The target is the Thoeris protein ThsB TIR-like domain-containing protein.

Target sequence: MTKRQVFFSFHYDNDNWRAGQVRKMGKVDSSSTFSDNDWEEVKEKSESKIKEWIDEQLNKRSCLVVLIGEKTANRKWINYEIKKAYELNKGIVGIYIHKLKNSSGEQDNKGENPFDYLILKGEKLSKNVKCFDSGYSSSKYVYSDIKDNIEDLIEHGIEHKPPTW

Starting binder sequence: QDLRLDEPSLRALAEEFLAAAKDTKSDQEKFDVMAAFLKDHFPGASVFAKIELAQELFSVAIDIVAERQ

This is the structural model for those sequences.
């Protein structure tokens, strides 16, 4: 089985259950993500240690996959992960996950595109990043739709990386 | 890397987590329980290793919850 090594970036506190569902689809080999989260032990780490860890994990991966929930856009560490992936010339894609259910069985509203918040080389990154947004409303069909498309999305992102210098 | 567990151990730990989280109402509450749970079980492990394990545990917990339906 040849699975892409990816880095999932998401709002941990809001979307960890949704991210768990995407990981469970079994289509990619994802290591952990250091998403924006509130663990006291995380808050005790210096920013340089957090960046060092993120850089190390991204260097090992072919693609950054941003899992876009209602609260994902314009988060400090998610922005750092996106910017670093761009600087390292990695694949970058987005997946809207707000229609997957959280642990309480709830769907969220669609959030903003986090790539709109990054101006790189004078241009919004969103112009060069493909995001998959399932057209289904039922979480069951959204899950299957993401599962059926995630590999092709990631291959596209790797083949059509945002321009760098 | 120090916290990579085999499948049976991972599942057993996920069952313990679900018991600890049985009264939680939100993902935020489950996240807070997970943080405390891993701090208690692996006090010497780096926070980065615990975050990686947490994501594996949430994936297994999803399976366990689905099986109980």
């Amino acid at each position: 089985m040849t699975k892409r090594q990816v880095f999932f970036s998401f709002h941990y506190d809001n979307d960890n259950w949704r991210a768990g569902q995407v990981r469970k689809m079994g289509k990619v080999d994802s290591s952990s993500t250091f998403s924006d989260n509130d663990w006291e032990e995380v808050k005790e780490k210096s920013e340089s240690k957090i960046k060092e860890w993120i850089d190390e994990q991204l260097n090992k991966r072919s693609c950054l996959v941003v899992l876009i929930g209602e609260k994902t856009a314009n988060r400090k560490w998610i922005n750092y992960e996106i910017k670093k992936a761009y600087e390292l010339n990695k694949g970058i894609v987005g997946i809207y996950i707000h229609k997957l259910k959280n642990s309480s069985g709830e769907q969220d509203n669609k959030g903003e595109n986090p790539f709109d918040y990054l101006i790189l080389k004078g241009e919004k990154l969103s112009k060069n990043v493909k995001c998959f947004d399932s057209g289904y409303s039922s979480s069951k069909y959204v899950y299957s739709d993401i599962k059926d498309n995630i590999e092709d999305l990631i291959e596209h992102g790797i083949e059509h990386k945002p321009p760098t210098w | 890397q120090d916290l990579r567990l085999d499948e049976p151990s991972l599942r057993a730990l996920a069952e313990e987590f679900l018991a600890a989280a049985k009264d939680t109402k939100s993902d935020q509450e489950k996240f807070d329980v997970m943080a405390a749970f891993l701090k208690d079980h692996f006090p010497g492990a780096s926070v980065f290793a615990k975050i990686e394990l947490a994501q594996e545990l949430f994936s297994v917990a999803i399976d366990i919850v689905a099986e109980r339906q």

All structures and binding effects here are computed estimates that only experiments could confirm.

The first candidate changes the binder's Asp27 to Gly and Glu52 to Lys. Which is predicted to bind more strongly, this candidate or the template, meaning the best design so far?

Prediction: The template. Its Asp27, in helix 2, hydrogen-bonds to the target's Ser103, while Glu52, in helix 3, hydrogen-bonds to the target's Ser32. Removing one carboxylate and reversing the other's charge probably sacrifices these bonds, but the candidate cannot be placed reliably.

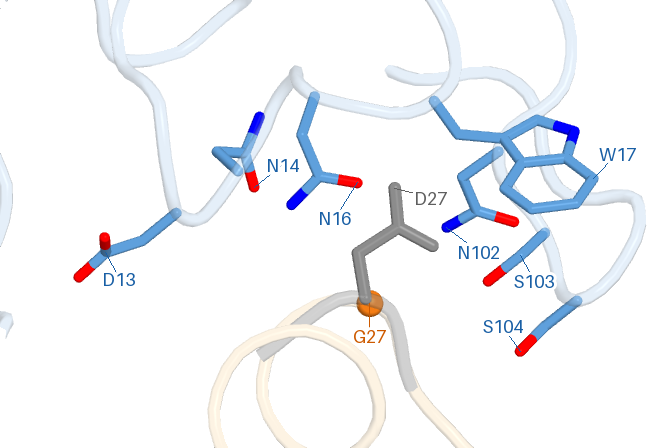
Asp27 to Gly near the target's Asn102 and Ser103, with the old side chain gray, the new orange and target residues blue. Throughout, dashed lines are the polar contacts of just the one model drawn; the text goes by what most predictions agree on, which may be fewer bonds.

Are Asp27 to Ile and Glu52 to Phe predicted to strengthen or weaken binding?

Prediction: They weaken it greatly. The pose is uncertain, but neither hydrophobic side chain can hydrogen-bond to the target's serines. At least one of these positions seems to need its original polar group.

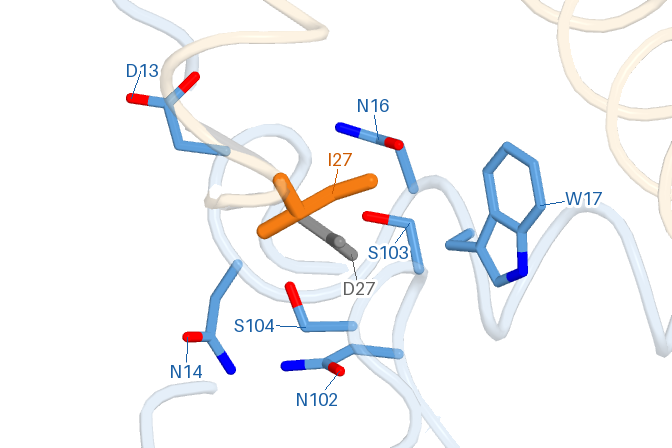
Asp27 to Ile, laid onto the template's pose, near the target's Asn102 and Ser103.

Do Gln55 to Ser and Ile62 to Arg strengthen predicted binding?

Prediction: No, binding gets weaker. In the template's helix 3, Gln55 meets the target's Phe10, Tyr12 and Ser32, and Ile62 lies against its Trp17 and Lys24. Serine may leave a gap, or arginine may repel that lysine, though no dependable structure shows either.

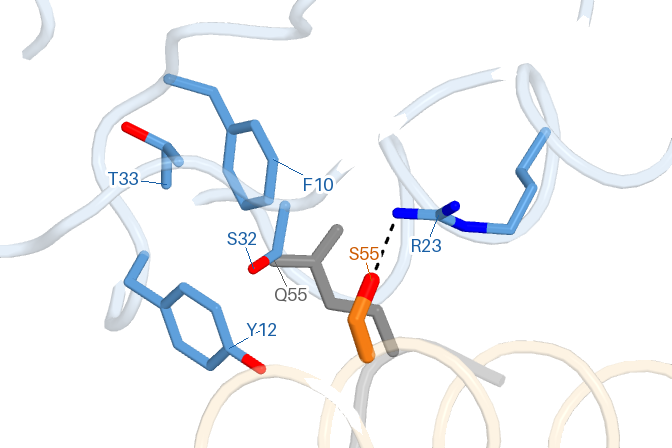
Gln55 to Ser beside the target's Phe10, Tyr12 and Ser32.

Rank Leu38 to Phe with Val47 to Tyr against the template: which is expected to bind more strongly?

Prediction: The template. Its Leu38 only grazes the target's Trp39, whereas Val47 nestles among the target's Trp39, Glu41, Val42 and Lys45. An aromatic ring may be too bulky at either position, although the new arrangement is unresolved.

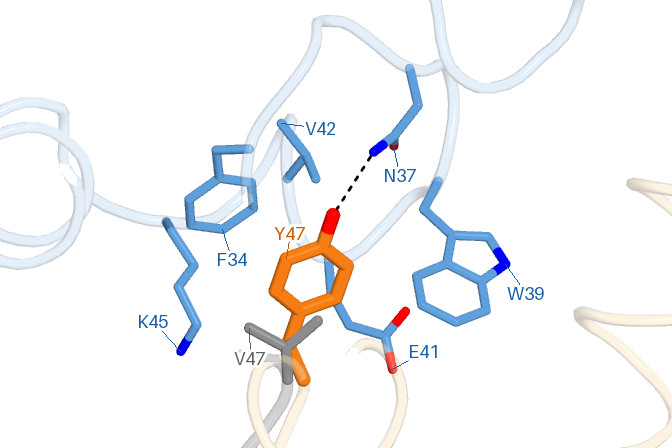
Val47 to Tyr among the target's Trp39, Glu41, Val42 and Lys45.

Is Gln1 to Arg predicted to strengthen or weaken binding?

Prediction: Neither; binding stays about the same. Neither residue keeps contact with the target from the binder's tip, so the added charge apparently has no partner.

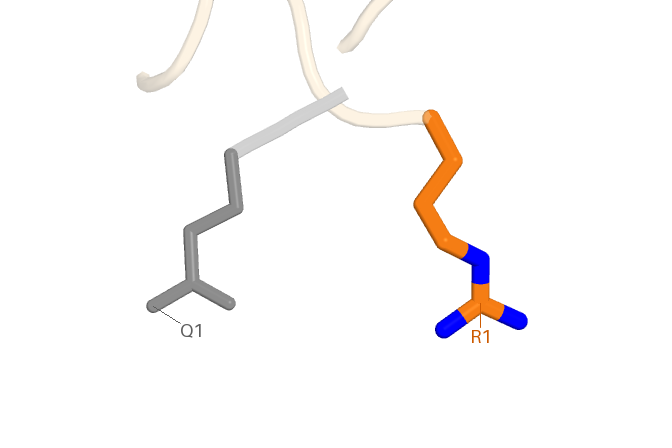
Gln1 to Arg, with the old binder laid onto the new pose and no target residue close enough to draw.

Does Ser26 to Arg strengthen predicted binding?

Prediction: No, it stays about the same. Both before and after, this binder loop position only brushes the target's Ser103 and Ser104. The longer side chain finds nothing more to hold.

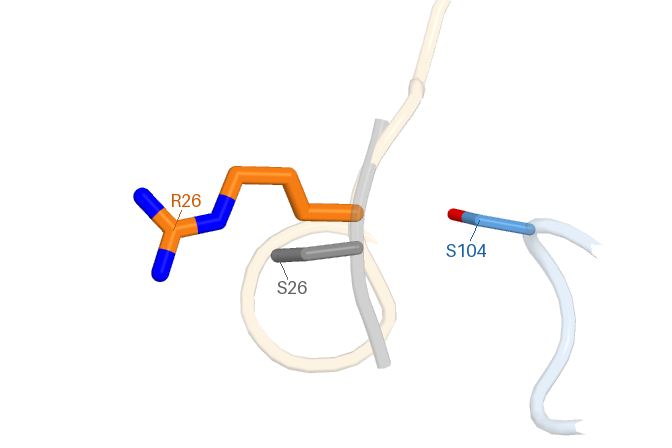
Ser26 to Arg beside the target's Ser104.

How does the candidate with Val47 to Gln and Asp63 to Glu rank against the template?

Prediction: The template binds more strongly. Glutamine brings a polar group to valine's niche by the target's Trp39 and Val42. Glutamate keeps the charge that pairs Asp63 with the target's Lys24, so position 47 is the likelier cause, but the edits are untested separately and the pose is doubtful.

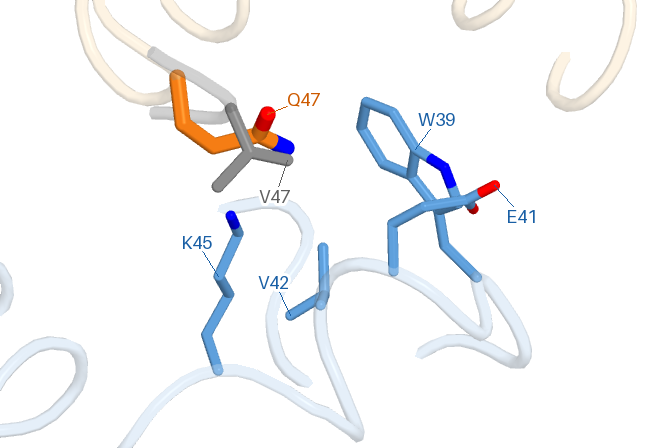
Val47 to Gln near the target's Trp39 and Val42.

Is Phe48 to Gly predicted to strengthen or weaken binding?

Prediction: It weakens it. The template's ring rests against the target's Phe34, Lys45 and Trp53. The candidate's placement is unclear, but glycine offers no side chain to cover those aromatics and may also loosen helix 3.

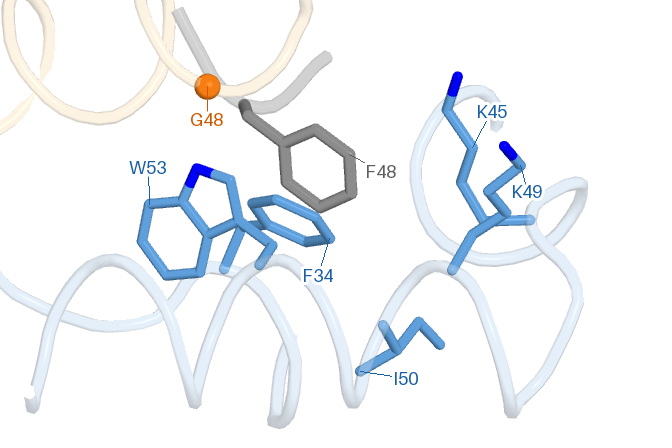
Phe48 to Gly near the target's Phe34, Lys45 and Trp53.

Do Ile51 to Phe and Ala54 to Trp strengthen predicted binding?

Prediction: No, binding gets weaker. Both original residues sit against the target's Trp39, and Ile51 also reaches its Phe34. Large rings may overcrowd this part of helix 3, though the model settles on no trustworthy pose.

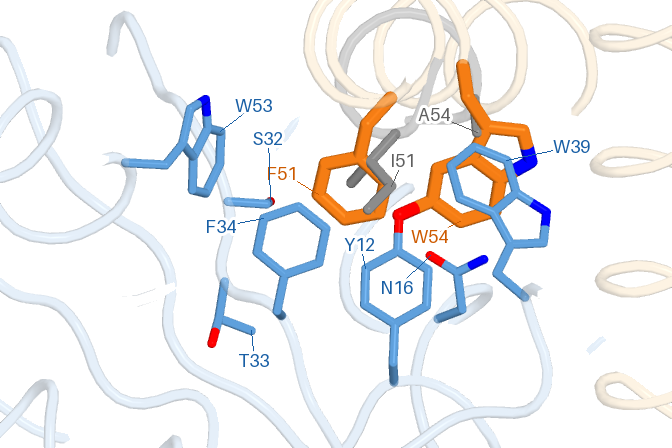
Ile51 to Phe and Ala54 to Trp near the target's Phe34 and Trp39.

Rank Gln55 to Leu against the template: which is expected to bind more strongly?

Prediction: The candidate, by a large margin, and it becomes the template. Glutamine lay against the target's Phe10, Tyr12 and Ser32. Leucine keeps Ser32, reaches Ala19 and Arg23, and hydrogen-bonds through its backbone to Tyr12.

Elsewhere, the binder's Asp27 backbone bonds to the target's Asn16, and binder Lys39 and Glu56 meet target Glu41 and Arg23, respectively. A medium-sized hydrophobic residue probably seats the helix better, without the cost of burying an amide.

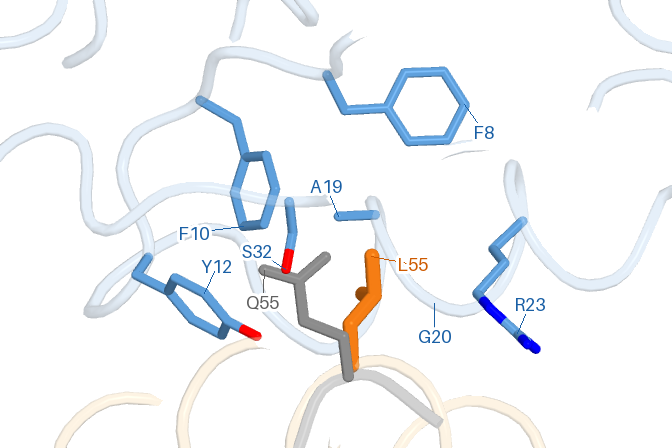
Gln55 to Leu among the target's Phe10, Tyr12, Ala19, Arg23 and Ser32.

Is Leu38 to Tyr predicted to strengthen or weaken binding?

Prediction: It weakens it greatly. Leucine's faint contact with the target's Trp39 does not explain so large a loss, and the new pose is unreliable. As with the earlier phenylalanine, a ring here may disturb how the binder's own helices fit together.

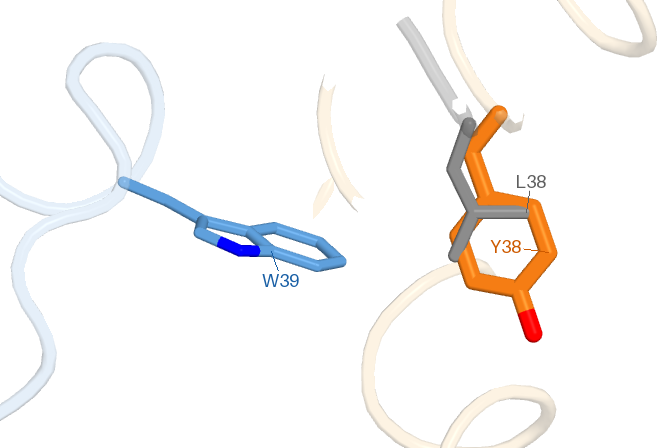
Leu38 to Tyr beside the target's Trp39.

Do Phe31 to Gln and Ser59 to Val strengthen predicted binding?

Prediction: No, binding gets much weaker. In helix 2, Phe31 touches the target's Tyr12, Asp13, Asn37 and Trp39, while glutamine meets only Tyr12 and Asn16. Val59 gains contact with the target's Arg23 and Lys24 but loses serine's hydrogen bond to the Gly20 backbone.

The binder's Val47 also leaves the target's Trp39, and the Asp27 bond to target Asn16 disappears. The lost serine bond may matter, but either edit could be responsible.

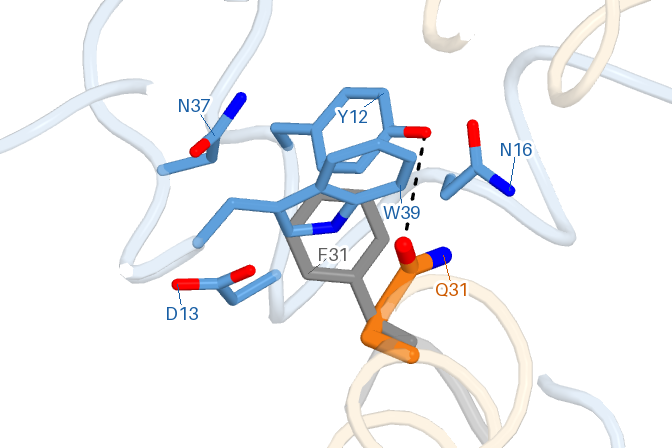
Phe31 to Gln near the target's Tyr12, Asp13, Asn16 and Trp39.

Which is expected to bind more strongly, the Ser26 to Asn candidate or the template?

Prediction: Neither; they look equivalent. Like serine and arginine, asparagine merely skims the target's Ser103 and Ser104, suggesting a tolerant position at the rim.

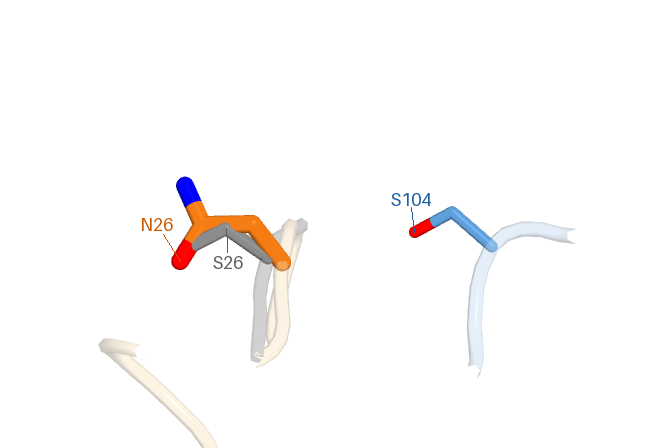
Ser26 to Asn beside the target's Ser104.

Are Met34 to Leu and Lys50 to Arg predicted to strengthen or weaken binding?

Prediction: They weaken it greatly. Arg50 preserves lysine's contact with the target's Trp39 and its salt bridge to Glu41, while Leu34 loses only methionine's light touch on that tryptophan. Farther off, the binder's Asp27, Lys30 and Val47 lose contacts with the target's Asn16, Trp17 and Lys45, respectively. These conservative edits may shift the helices, since the local changes explain little.

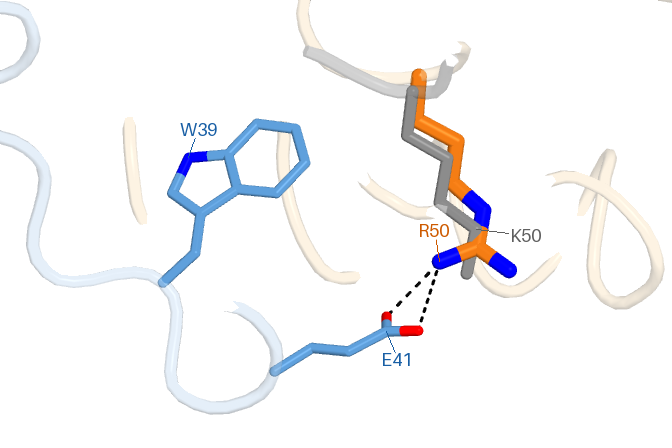
Lys50 to Arg beside the target's Trp39 and Glu41.

Do Ile51 to Leu and Ala66 to Glu strengthen predicted binding?

Prediction: Yes, and both edits enter the template. Leu51 keeps isoleucine's contacts with the target's Tyr12, Phe34 and Trp39, losing Thr33. Near the end of helix 3, Ala66 had no lasting partner, but glutamate forms a salt bridge with the target's Lys24. The binder's Phe31 backbone also gains a bond to target Trp39. The new charge pair is a plausible cause, though leucine's shape may contribute.

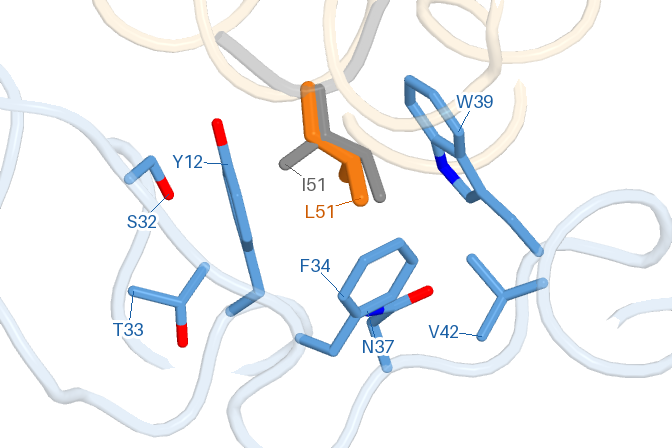
Ile51 to Leu among the target's Tyr12, Phe34 and Trp39.

Rank Gln28 to Lys with Phe31 to Gly against the template: which is expected to bind more strongly?

Prediction: The candidate appears stronger and becomes the template. Lys28 keeps glutamine's backbone bond to the target's Asp13 and adds a salt bridge to it. Gly31 gives up the ring's contacts, and its backbone now bonds to the target's Tyr12, which loses its bonds to the binder's Leu51 and Leu55.

Glycine may make room for Tyr12 in a way that glutamine cannot, though neither edit is tested alone. The gain comes despite the binder's Asp32 approaching the like-charged target Asp38.

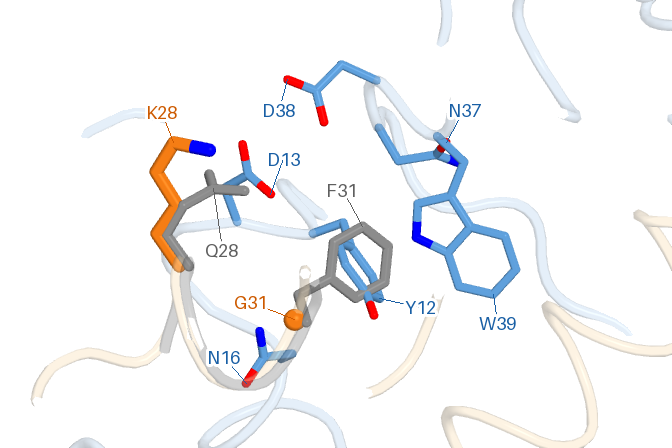
Phe31 to Gly and Gln28 to Lys near the target's Tyr12, Asp13 and Asp38.

Are Lys28 to Leu and Asp63 to Glu predicted to strengthen or weaken binding?

Prediction: Neither; binding stays about the same, and the template stands. Leu28 retains the backbone bond to the target's Asp13 without the salt bridge. Glu63 touches the target's Lys24 but no longer forms aspartate's salt bridge. Neither charge pair seems essential here, which hints that Gly31 matters more than Lys28.

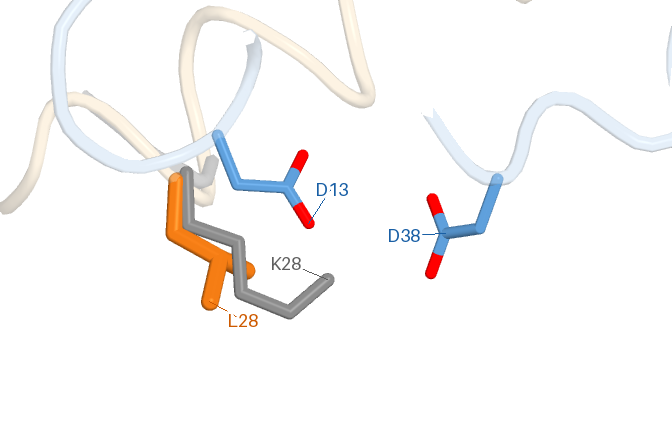
Lys28 to Leu near the target's Asp13 and Asp38.

The best design carries Gln28 to Lys, Phe31 to Gly, Ile51 to Leu, Gln55 to Leu and Ala66 to Glu. It is predicted to bind far more strongly than the start, with a confidently modelled interface.

Final binder sequence: QDLRLDEPSLRALAEEFLAAAKDTKSDKEKGDVMAAFLKDHFPGASVFAKLELALELFSVAIDIVEERQ

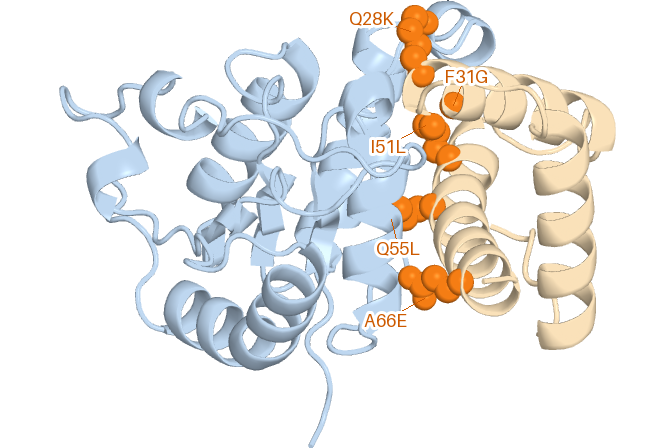
The final complex, with the target pale blue, the binder pale orange and side chains that differ from the start as orange spheres.

Against this target, the predictions favor a hydrophobic face on helix 3. The clearest preferences are leucine at binder position 55, by the target's Phe10, Ala19 and Arg23, and phenylalanine at 48, by its Phe34 and Trp53. Paired edits suggest compact nonpolar residues at 47, 51 and 54 around the target's Trp39, isoleucine at 62 by its Trp17, and glycine at 31 beside its Tyr12.

Around that face, they favor keeping the binder's Asp27, Glu52 and Ser59 as hydrogen-bond partners for the target's Ser103, Ser32 and Gly20, and placing Glu66 opposite its Lys24. Binder positions 1 and 26, and probably 28, allow variety. The predictions argue against aromatic rings at 38, added bulk around the target's Trp39, and changing the binder's Met34 and Lys50 together, even conservatively.